Designing a minibinder against 7-cyano-7-deazaguanine synthase

A tryptophan in a surface loop is the landmark of this site on 7-cyano-7-deazaguanine synthase from Alphaproteobacteria. Around it lie a second tryptophan and helices carrying both greasy and charged side chains. All structures and binding effects described here are computed, not measured.

Target sequence: MLLLTGGLDSTALASMLKIECALFVDYGQRPAKGEERAARAVAEALGIPLDIRRVDLSAFGHGIMSPMGAALPSARGAPEFWPYRNQMLITLAAMTYAAEPLSEIIIGTVVGDDAHPDGRPEFLDAMDCVVSQQSGVRVVAPALGMTTLELVRKAAVPRSVLGWTFSCHTGEWACGSCRGCHKHRDVIACLDEGEYGDSRSRRPGRGSVE

Starting binder, 72 residues: KRSKLLEILDAYFGPFLRLDEPPPLKKMVESGMPEEIVEEIEDEEEKEEARRDLEELLEADDEEIAEILRRR

The predicted pose of the binder on its target:
């Protein structure tokens, strides 16, 4: 199963992998309504069954994505960072499917997410060890060595699906000014400017599909 | 000067307008998303400006929608 957030990374994985089920979690994040709308639209367009779960974690939140959280101290912290969030999302996925023959929980971690402790390979390996204690389920991050642009290109995400993606950190509608909106705009601006033309063929090691 | 509706839609779809195959903007307009944006505007004057732009968007095809979003 895939954790589907309606953003570019999880949408690209949903497009290129055989996903039997996706999960969207509303945990009280400010952009939850926009993310859910995007996740529903993406899942519908790709024909993927989508489960939705709601839990209010806003009382534990930090950063600009939390309605109740204080800003994290230090200029080194990204404003969107919500400590321990990925740990909770992975655990909630395991709980949601505990009575089912679940083999994998797929998370859309990419290069650059390692600026956050819960975006690092070491964290994902530790979560995999913890989650697998109660079942045979594994945590996997298929895009861990890739940028978002590389991933979107490799997945060859249809424009009709990309148009629904949502990356705002601050609200239901794209604010245009947060780091999420900037990343989304920057990735989309680069999609047609690939050095290797309009072919899906890529150099070895970039995840080309023939 | 652009309505709050067009500012929000441009922040969301503006990047896609430069693609050789943009997403189907007509489907976005028909989804009800622009109506939801208009309904959430609290200031009545801003809301009326957004309603006028919404009416134009509802009558437009994909190319016309892109042109409306590019206006300044």
């Amino acid at each position: 199963m895939l954790l589907l957030t309606g953003g570019l990374d999880s949408t690209a994985l949903a497009s290129m992998l055989k996903i039997e089920c996706a999960l969207f979690v509303d945990y009280g994040q400010r952009p939850a309504k926009g993310e859910e709308r995007a996740a529903r639209a993406v899942a519908e367009a790709l024909g993927i069954p989508l489960d939705i779960r709601r839990v209010d974690l806003s009382a534990f939140g930090h950063g600009i994505m939390s309605p109740m959280g204080a800003a994290l101290p230090s200029a080194r912290g990204a404003p969107e960072f919500w400590p321990y969030r990925n740990q909770m999302l992975i655990t909630l996925a395991a709980m949601t499917y505990a009575a089912e023959p679940l083999s994998e929980i797929i998370i859309g971690t990419v290069v650059g997410d390692d600026a956050h402790p819960d975006g690092r390979p070491e964290f994902l390996d530790a979560m995999d060890c913890v989650v697998s204690q109660q079942s045979g389920v594994r945590v996997v991050a298929p895009a861990l060595g890739m940028t978002t642009l590389e991933l979107v290109r490799k997945a060859a995400v249809p424009r009709s699906v990309l148009g629904w993606t949502f990356s705002c950190h601050t609200g239901e509608w794209a604010c245009g000014s947060c780091r999420g909106c900037h990343k989304h705009r920057d990735v989309i601006a680069c999609l047609d400017e690939g050095e290797y033309g309009d072919s899906r063929s890529r150099r070895p090691g970039r995840g080309s599909v023939e | 000067k652009r309505s709050k509706l067009l500012e929000i839609l441009d922040a969301y779809f503006g990047p896609f307008l430069r693609l050789d195959e943009p997403p189907p903007l007509k489907k976005m307009v028909e989804s009800g998303m622009p109506e939801e944006i208009v309904e959430e505007i609290e200031d009545e004057e801003e809301k009326e400006e957004a309603r006028r732009d919404l009416e134009e968007l509802l009558e437009a095809d994909d190319e016309e929608i892109a042109e409306i979003l590019r206006r300044r």

Each round makes substitutions in the binder and compares the variant with the template, the best design so far.

1. Q: Tyr12, in the binder's first helix, rests on the target's Phe166 and Ala174, while Leu19, in the following loop, meets target Arg159, Ile188 and Asp192. Is it correct that Tyr12Ile with Leu19Glu is predicted to outperform the template? A: Incorrect; it underperforms badly and has no reliable modelled pose. Glutamate would bring negative charge near target Asp192, and isoleucine shortens the reach of position 12. Either could be responsible.

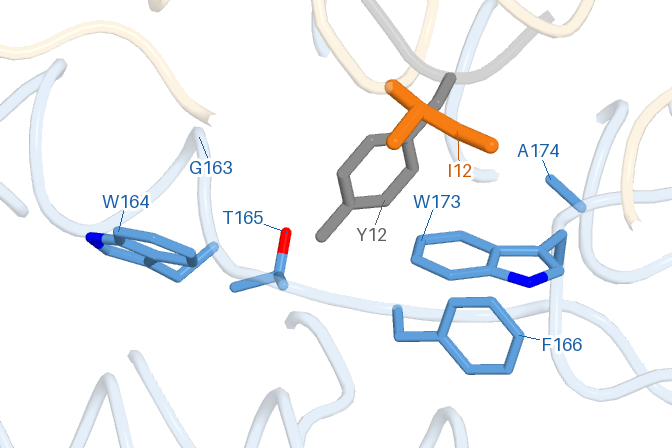
Tyr12Ile near target Trp164, Phe166 and Ala174, with the old side chain gray, the new one orange and target residues blue. Dashes in these pictures mark polar contacts in a single prediction; only those that persist from model to model count as bonds in the text.

2. Q: The binder's loop residue Pro22 grazes target Arg159, and Ser31, in the second helix, lies against target Trp164. Would Pro22Gln with Ser31Thr be expected to bind better or worse? A: Worse, and its placement is uncertain. Losing proline may loosen the loop, or threonine's extra methyl may crowd the tryptophan.

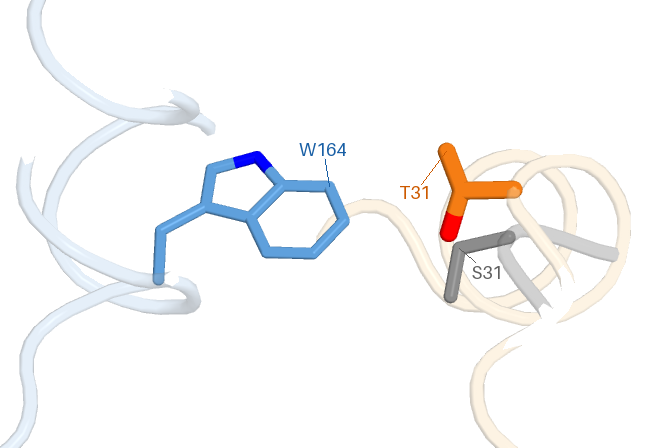
Ser31Thr beside target Trp164.

3. Q: How does predicted binding shift, if at all, with Leu19His and Pro24Thr? The leucine sits among target Arg159, Ile188 and Asp192, and the loop proline touches target Ser160. A: It shifts sharply downward, with no dependable pose. Both replacements are more polar, so they may weaken the loop's nonpolar contacts.

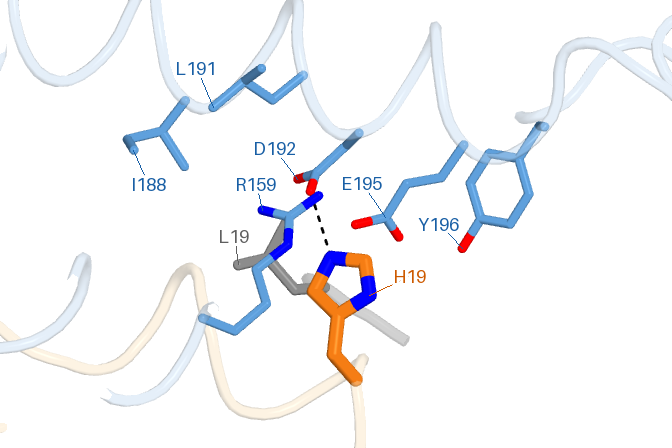
Leu19His among target Arg159, Ile188, Leu191 and Asp192.

4. Q: Arg18, at the end of the binder's first helix, only brushes target Asp192. Would Arg18Glu count as affinity-maturing in the model? A: No, predicted affinity stays about flat, and the template is kept. Glutamate has the same marginal contact, probably too peripheral for the charge reversal to matter.

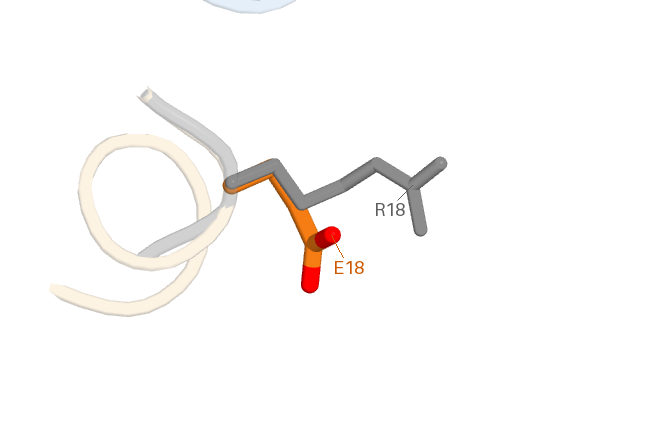
Arg18Glu, with no target residue close enough to be drawn.

5. Q: Phe16, in the first helix, nestles against target Leu162, Gly163, His184 and Ile188. The loop's Asp20 makes a backbone hydrogen bond to target Asp192 despite their like charges. Is Phe16Ile with Asp20Asn predicted to outperform the template? A: No, it underperforms and cannot be placed with confidence. Asparagine should ease the repulsion, so suspicion falls on isoleucine fitting poorly where a flat ring lay, though neither is tested alone.

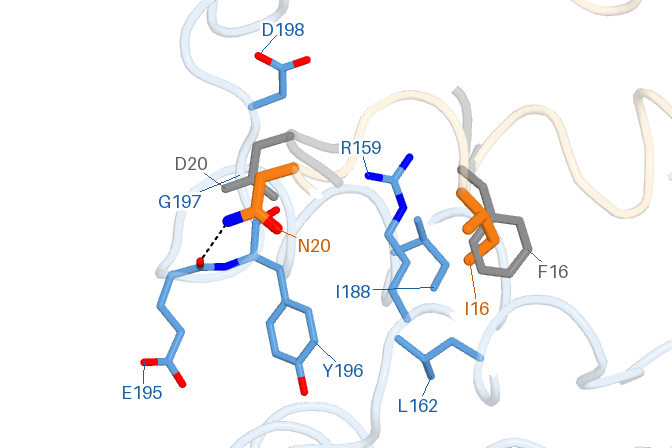
Asp20Asn and Phe16Ile near target Arg159, Leu162, Ile188 and Glu195.

6. Q: Would Tyr12Val alone, replacing the ring that lies on target Phe166 and Ala174, be expected to bind better or worse? A: Far worse, with no trustworthy pose. This time the loss belongs to position 12. A short, branched, nonpolar side chain probably reaches too little of the target and offers no hydrogen bond.

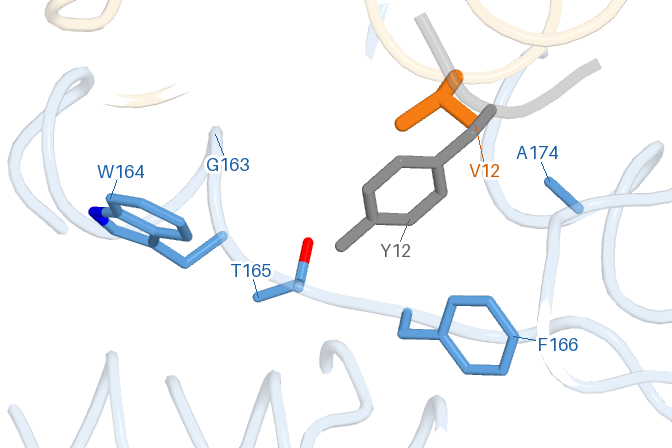
Tyr12Val near target Trp164, Thr165, Phe166 and Ala174.

7. Q: In the binder's loop, Glu21 forms a backbone hydrogen bond with target Arg159, and Pro24 touches target Ser160. How does predicted binding shift with Glu21Ala and Pro24Asp? A: It drops steeply, and the pose becomes uncertain. Alanine removes an acid near the arginine, while aspartate gives up proline's rigidity; either may unsettle the loop.

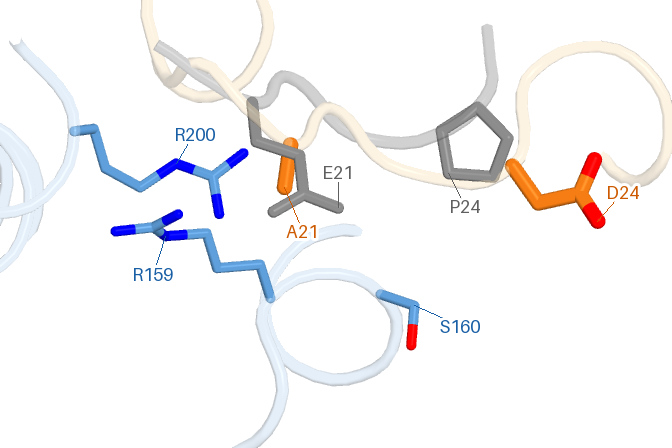
Glu21Ala and Pro24Asp near target Arg159, Ser160 and Arg200.

8. Q: Phe16 lies against target Leu162, Gly163, His184 and Ile188. Glu40, in the third helix, touches and hydrogen-bonds to target Trp173 but sits near the like-charged target Glu172. Would Phe16His with Glu40Tyr be predicted to mature affinity? A: Yes, and the pair enters the template. Histidine keeps the ring's other contacts and hydrogen-bonds to target His184. Tyrosine stays against target Trp173, giving up the hydrogen bond but also the repulsion. Either could explain the gain. Elsewhere, binder Leu19 reaches target Leu191, and binder Pro24 and Met33 reach target Trp164, while some contacts with target Ala174 and Asp192 fade.

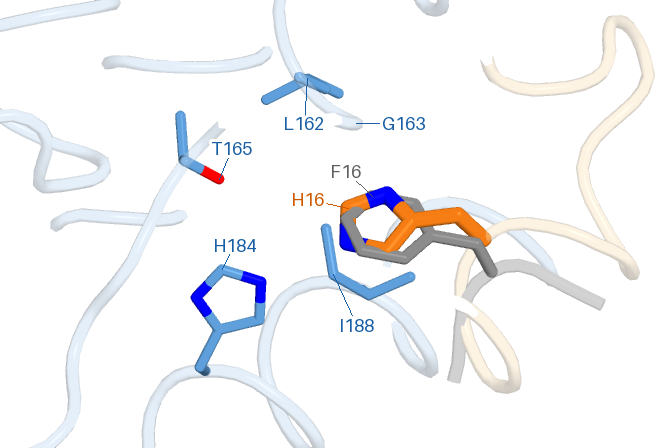
Phe16His among target Leu162, Gly163, His184 and Ile188.

9. Q: Tyr12 now hydrogen-bonds to the backbone of target Trp164 and touches target Phe166 and Trp173. Glu36, in the third helix, leans on target Trp173 and forms a salt bridge with target Arg37, close to target Glu172. Is it correct that Tyr12Leu with Glu36Lys is predicted to beat the template? A: Incorrect; it falls far behind. Leucine contacts target Phe166, Trp173 and Ala174 but cannot make the hydrogen bond. Lysine stays on target Trp173 but forfeits the salt bridge. Those two missing polar links plausibly account for the decline.

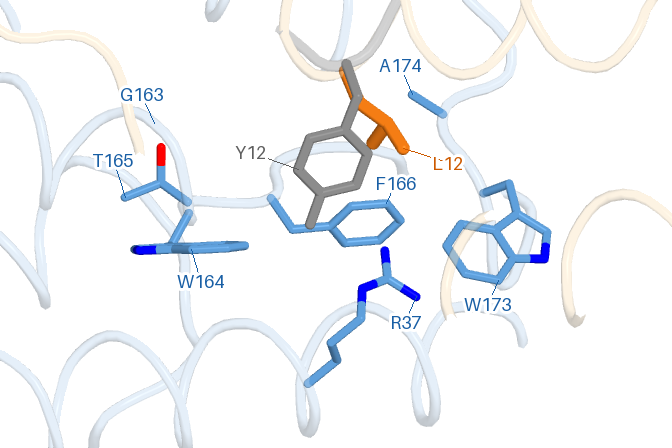
Tyr12Leu near target Trp164, Phe166, Trp173 and Ala174.

10. Q: Arg18 skims target Asp192 and Tyr196, and Pro22 skims target Arg159 and Ser160. Would Arg18His with Pro22Trp be expected to bind better or worse? A: Much worse, without a reliable pose. Such faint contacts do not explain it. Since position 18 tolerated glutamate, a change in loop shape from losing the proline is the likelier cause.

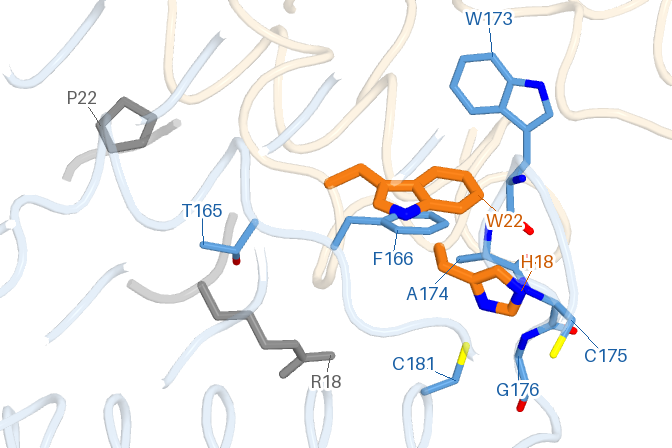
Pro22Trp and Arg18His, with the variant laid onto the earlier design's pose and target Phe166, Trp173 and Ala174 among the residues drawn.

11. Q: How does predicted binding shift with Tyr12Lys alone, which replaces the residue bonded to target Trp164's backbone and resting on target Phe166 and Trp173? A: It shifts upward, and Lys12 joins the template. The ring's packing is gone, but lysine hydrogen-bonds to the backbone of target Thr165. This position seems to reward a long side chain that donates a hydrogen bond, which isoleucine, valine and leucine cannot do.

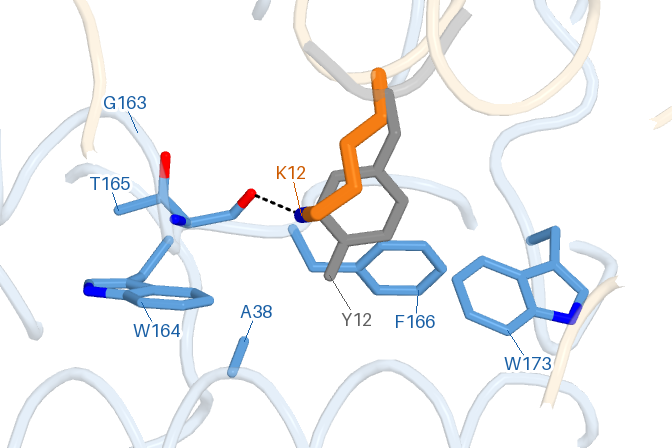
Tyr12Lys beside target Gly163, Trp164 and Thr165.

12. Q: Phe13, in the first helix, hardly meets target Gly163, and Pro22 has no consistent target contact. Would Phe13His with Pro22Leu be predicted to mature affinity? A: No, it erodes predicted affinity severely and leaves the pose in doubt. Direct contacts offer little explanation; both residues may instead support the binder's own shape.

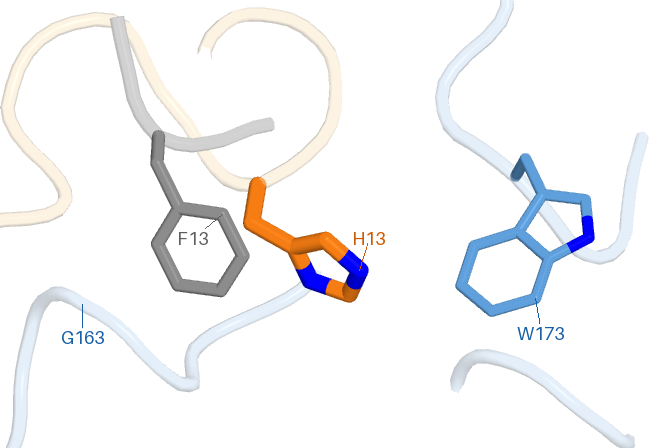
Phe13His near target Gly163 and Trp173.

13. Q: Ala11, in the first helix, just reaches target Ala174, while Met33, in the third, lies against target Trp164 and Trp173. Is Ala11Leu with Met33Tyr predicted to outperform the template? A: Yes, and both are carried forward. Leucine covers target Ala174 and Gly176. Tyrosine keeps target Trp173 and trades target Trp164 for Arg37. Binder Lys12 and Glu21 also gain hydrogen bonds to the backbone of target Gly163 and Arg159, respectively. Fuller packing probably helps, though the credit cannot be divided.

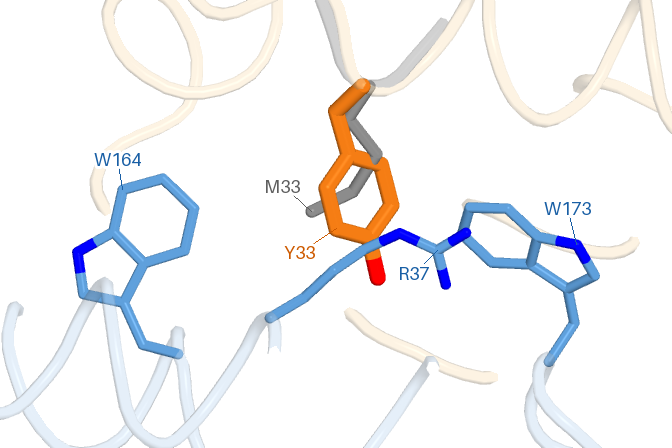
Met33Tyr among target Arg37, Trp164 and Trp173.

14. Q: Leu11 covers target Ala174 and Gly176, and Pro15, in the same helix, sits on target Arg185 and Ile188. Would Leu11Ser with Pro15Gln be expected to bind better or worse? A: Far worse. Serine scarcely reaches the target loop, and binder Glu21 loses its bond to target Arg159's backbone. Glutamine keeps proline's partners and adds target Ala189. Lost leucine packing is a plausible cause, but removing proline may also reshape the helix.

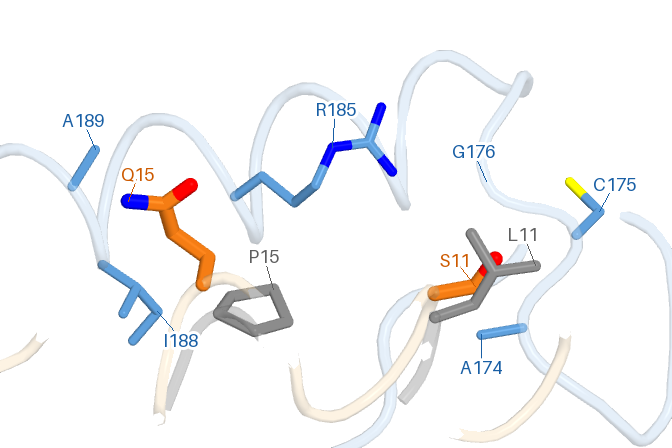
Pro15Gln and Leu11Ser near target Ala174, Gly176, Arg185 and Ile188.

15. Q: Pro15 rests on target Arg185 and Ile188, and Tyr33 on target Arg37 and Trp173. How does predicted binding shift with Pro15Glu and Tyr33Leu? A: It shifts strongly downward. Glutamate keeps proline's partners, but leucine loses target Arg37. Binder Lys12 loses its bonds to the backbone of target Gly163 and Trp164, binder Leu19 leaves target Leu191, and binder Asp20 and Glu36 approach target acids. These scattered changes suggest that the whole binder sits less well.

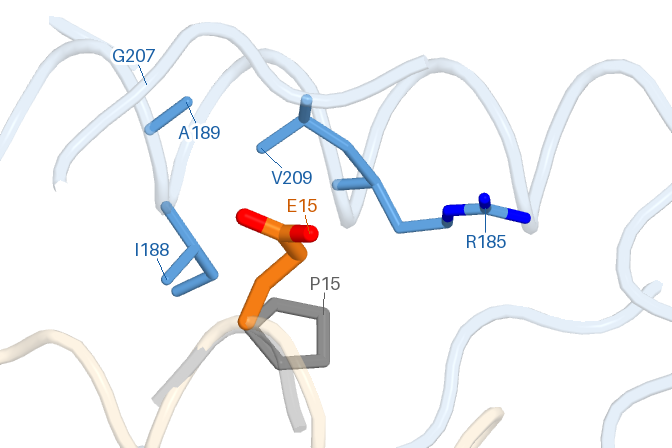
Pro15Glu near target Arg185, Ile188 and Ala189.

The best design is the template from round 13, carrying Ala11Leu, Tyr12Lys, Phe16His, Met33Tyr and Glu40Tyr. It is predicted to bind far better than the start, with a confidently modelled interface.

Final sequence: KRSKLLEILDLKFGPHLRLDEPPPLKKMVESGYPEEIVEYIEDEEEKEEARRDLEELLEADDEEIAEILRRR

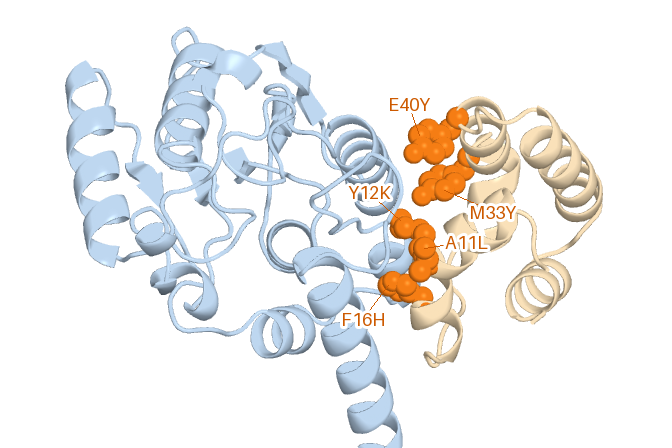
The whole final complex, with the target pale blue, the binder pale orange and side chains that differ from the start as orange spheres.

What does this target want? The predictions favor surrounding its Trp173 with binder Ile8, Ile37 and tyrosines at 33 and 40, with Glu36 pairing with target Arg37. The clearest single preference is a long hydrogen-bond donor at binder position 12, where lysine reaches the backbone of target Gly163, Trp164 and Thr165. On evidence from paired substitutions, they also favor leucine at 11 over target Ala174 and Gly176, histidine at 16 beside target His184, and leucine at 19 against target Ile188 and Leu191. The binder's acidic Asp20 and Glu21 engage target Arg159, while its Pro24, Lys27 and Met28 cover target Trp164.

The predictions disfavor branched nonpolar residues at binder position 12 and polar ones at 19. Every variant that replaces binder Pro15, Pro22 or Pro24 also fares worse, although each carries a second substitution, so keeping those prolines is the cautious choice.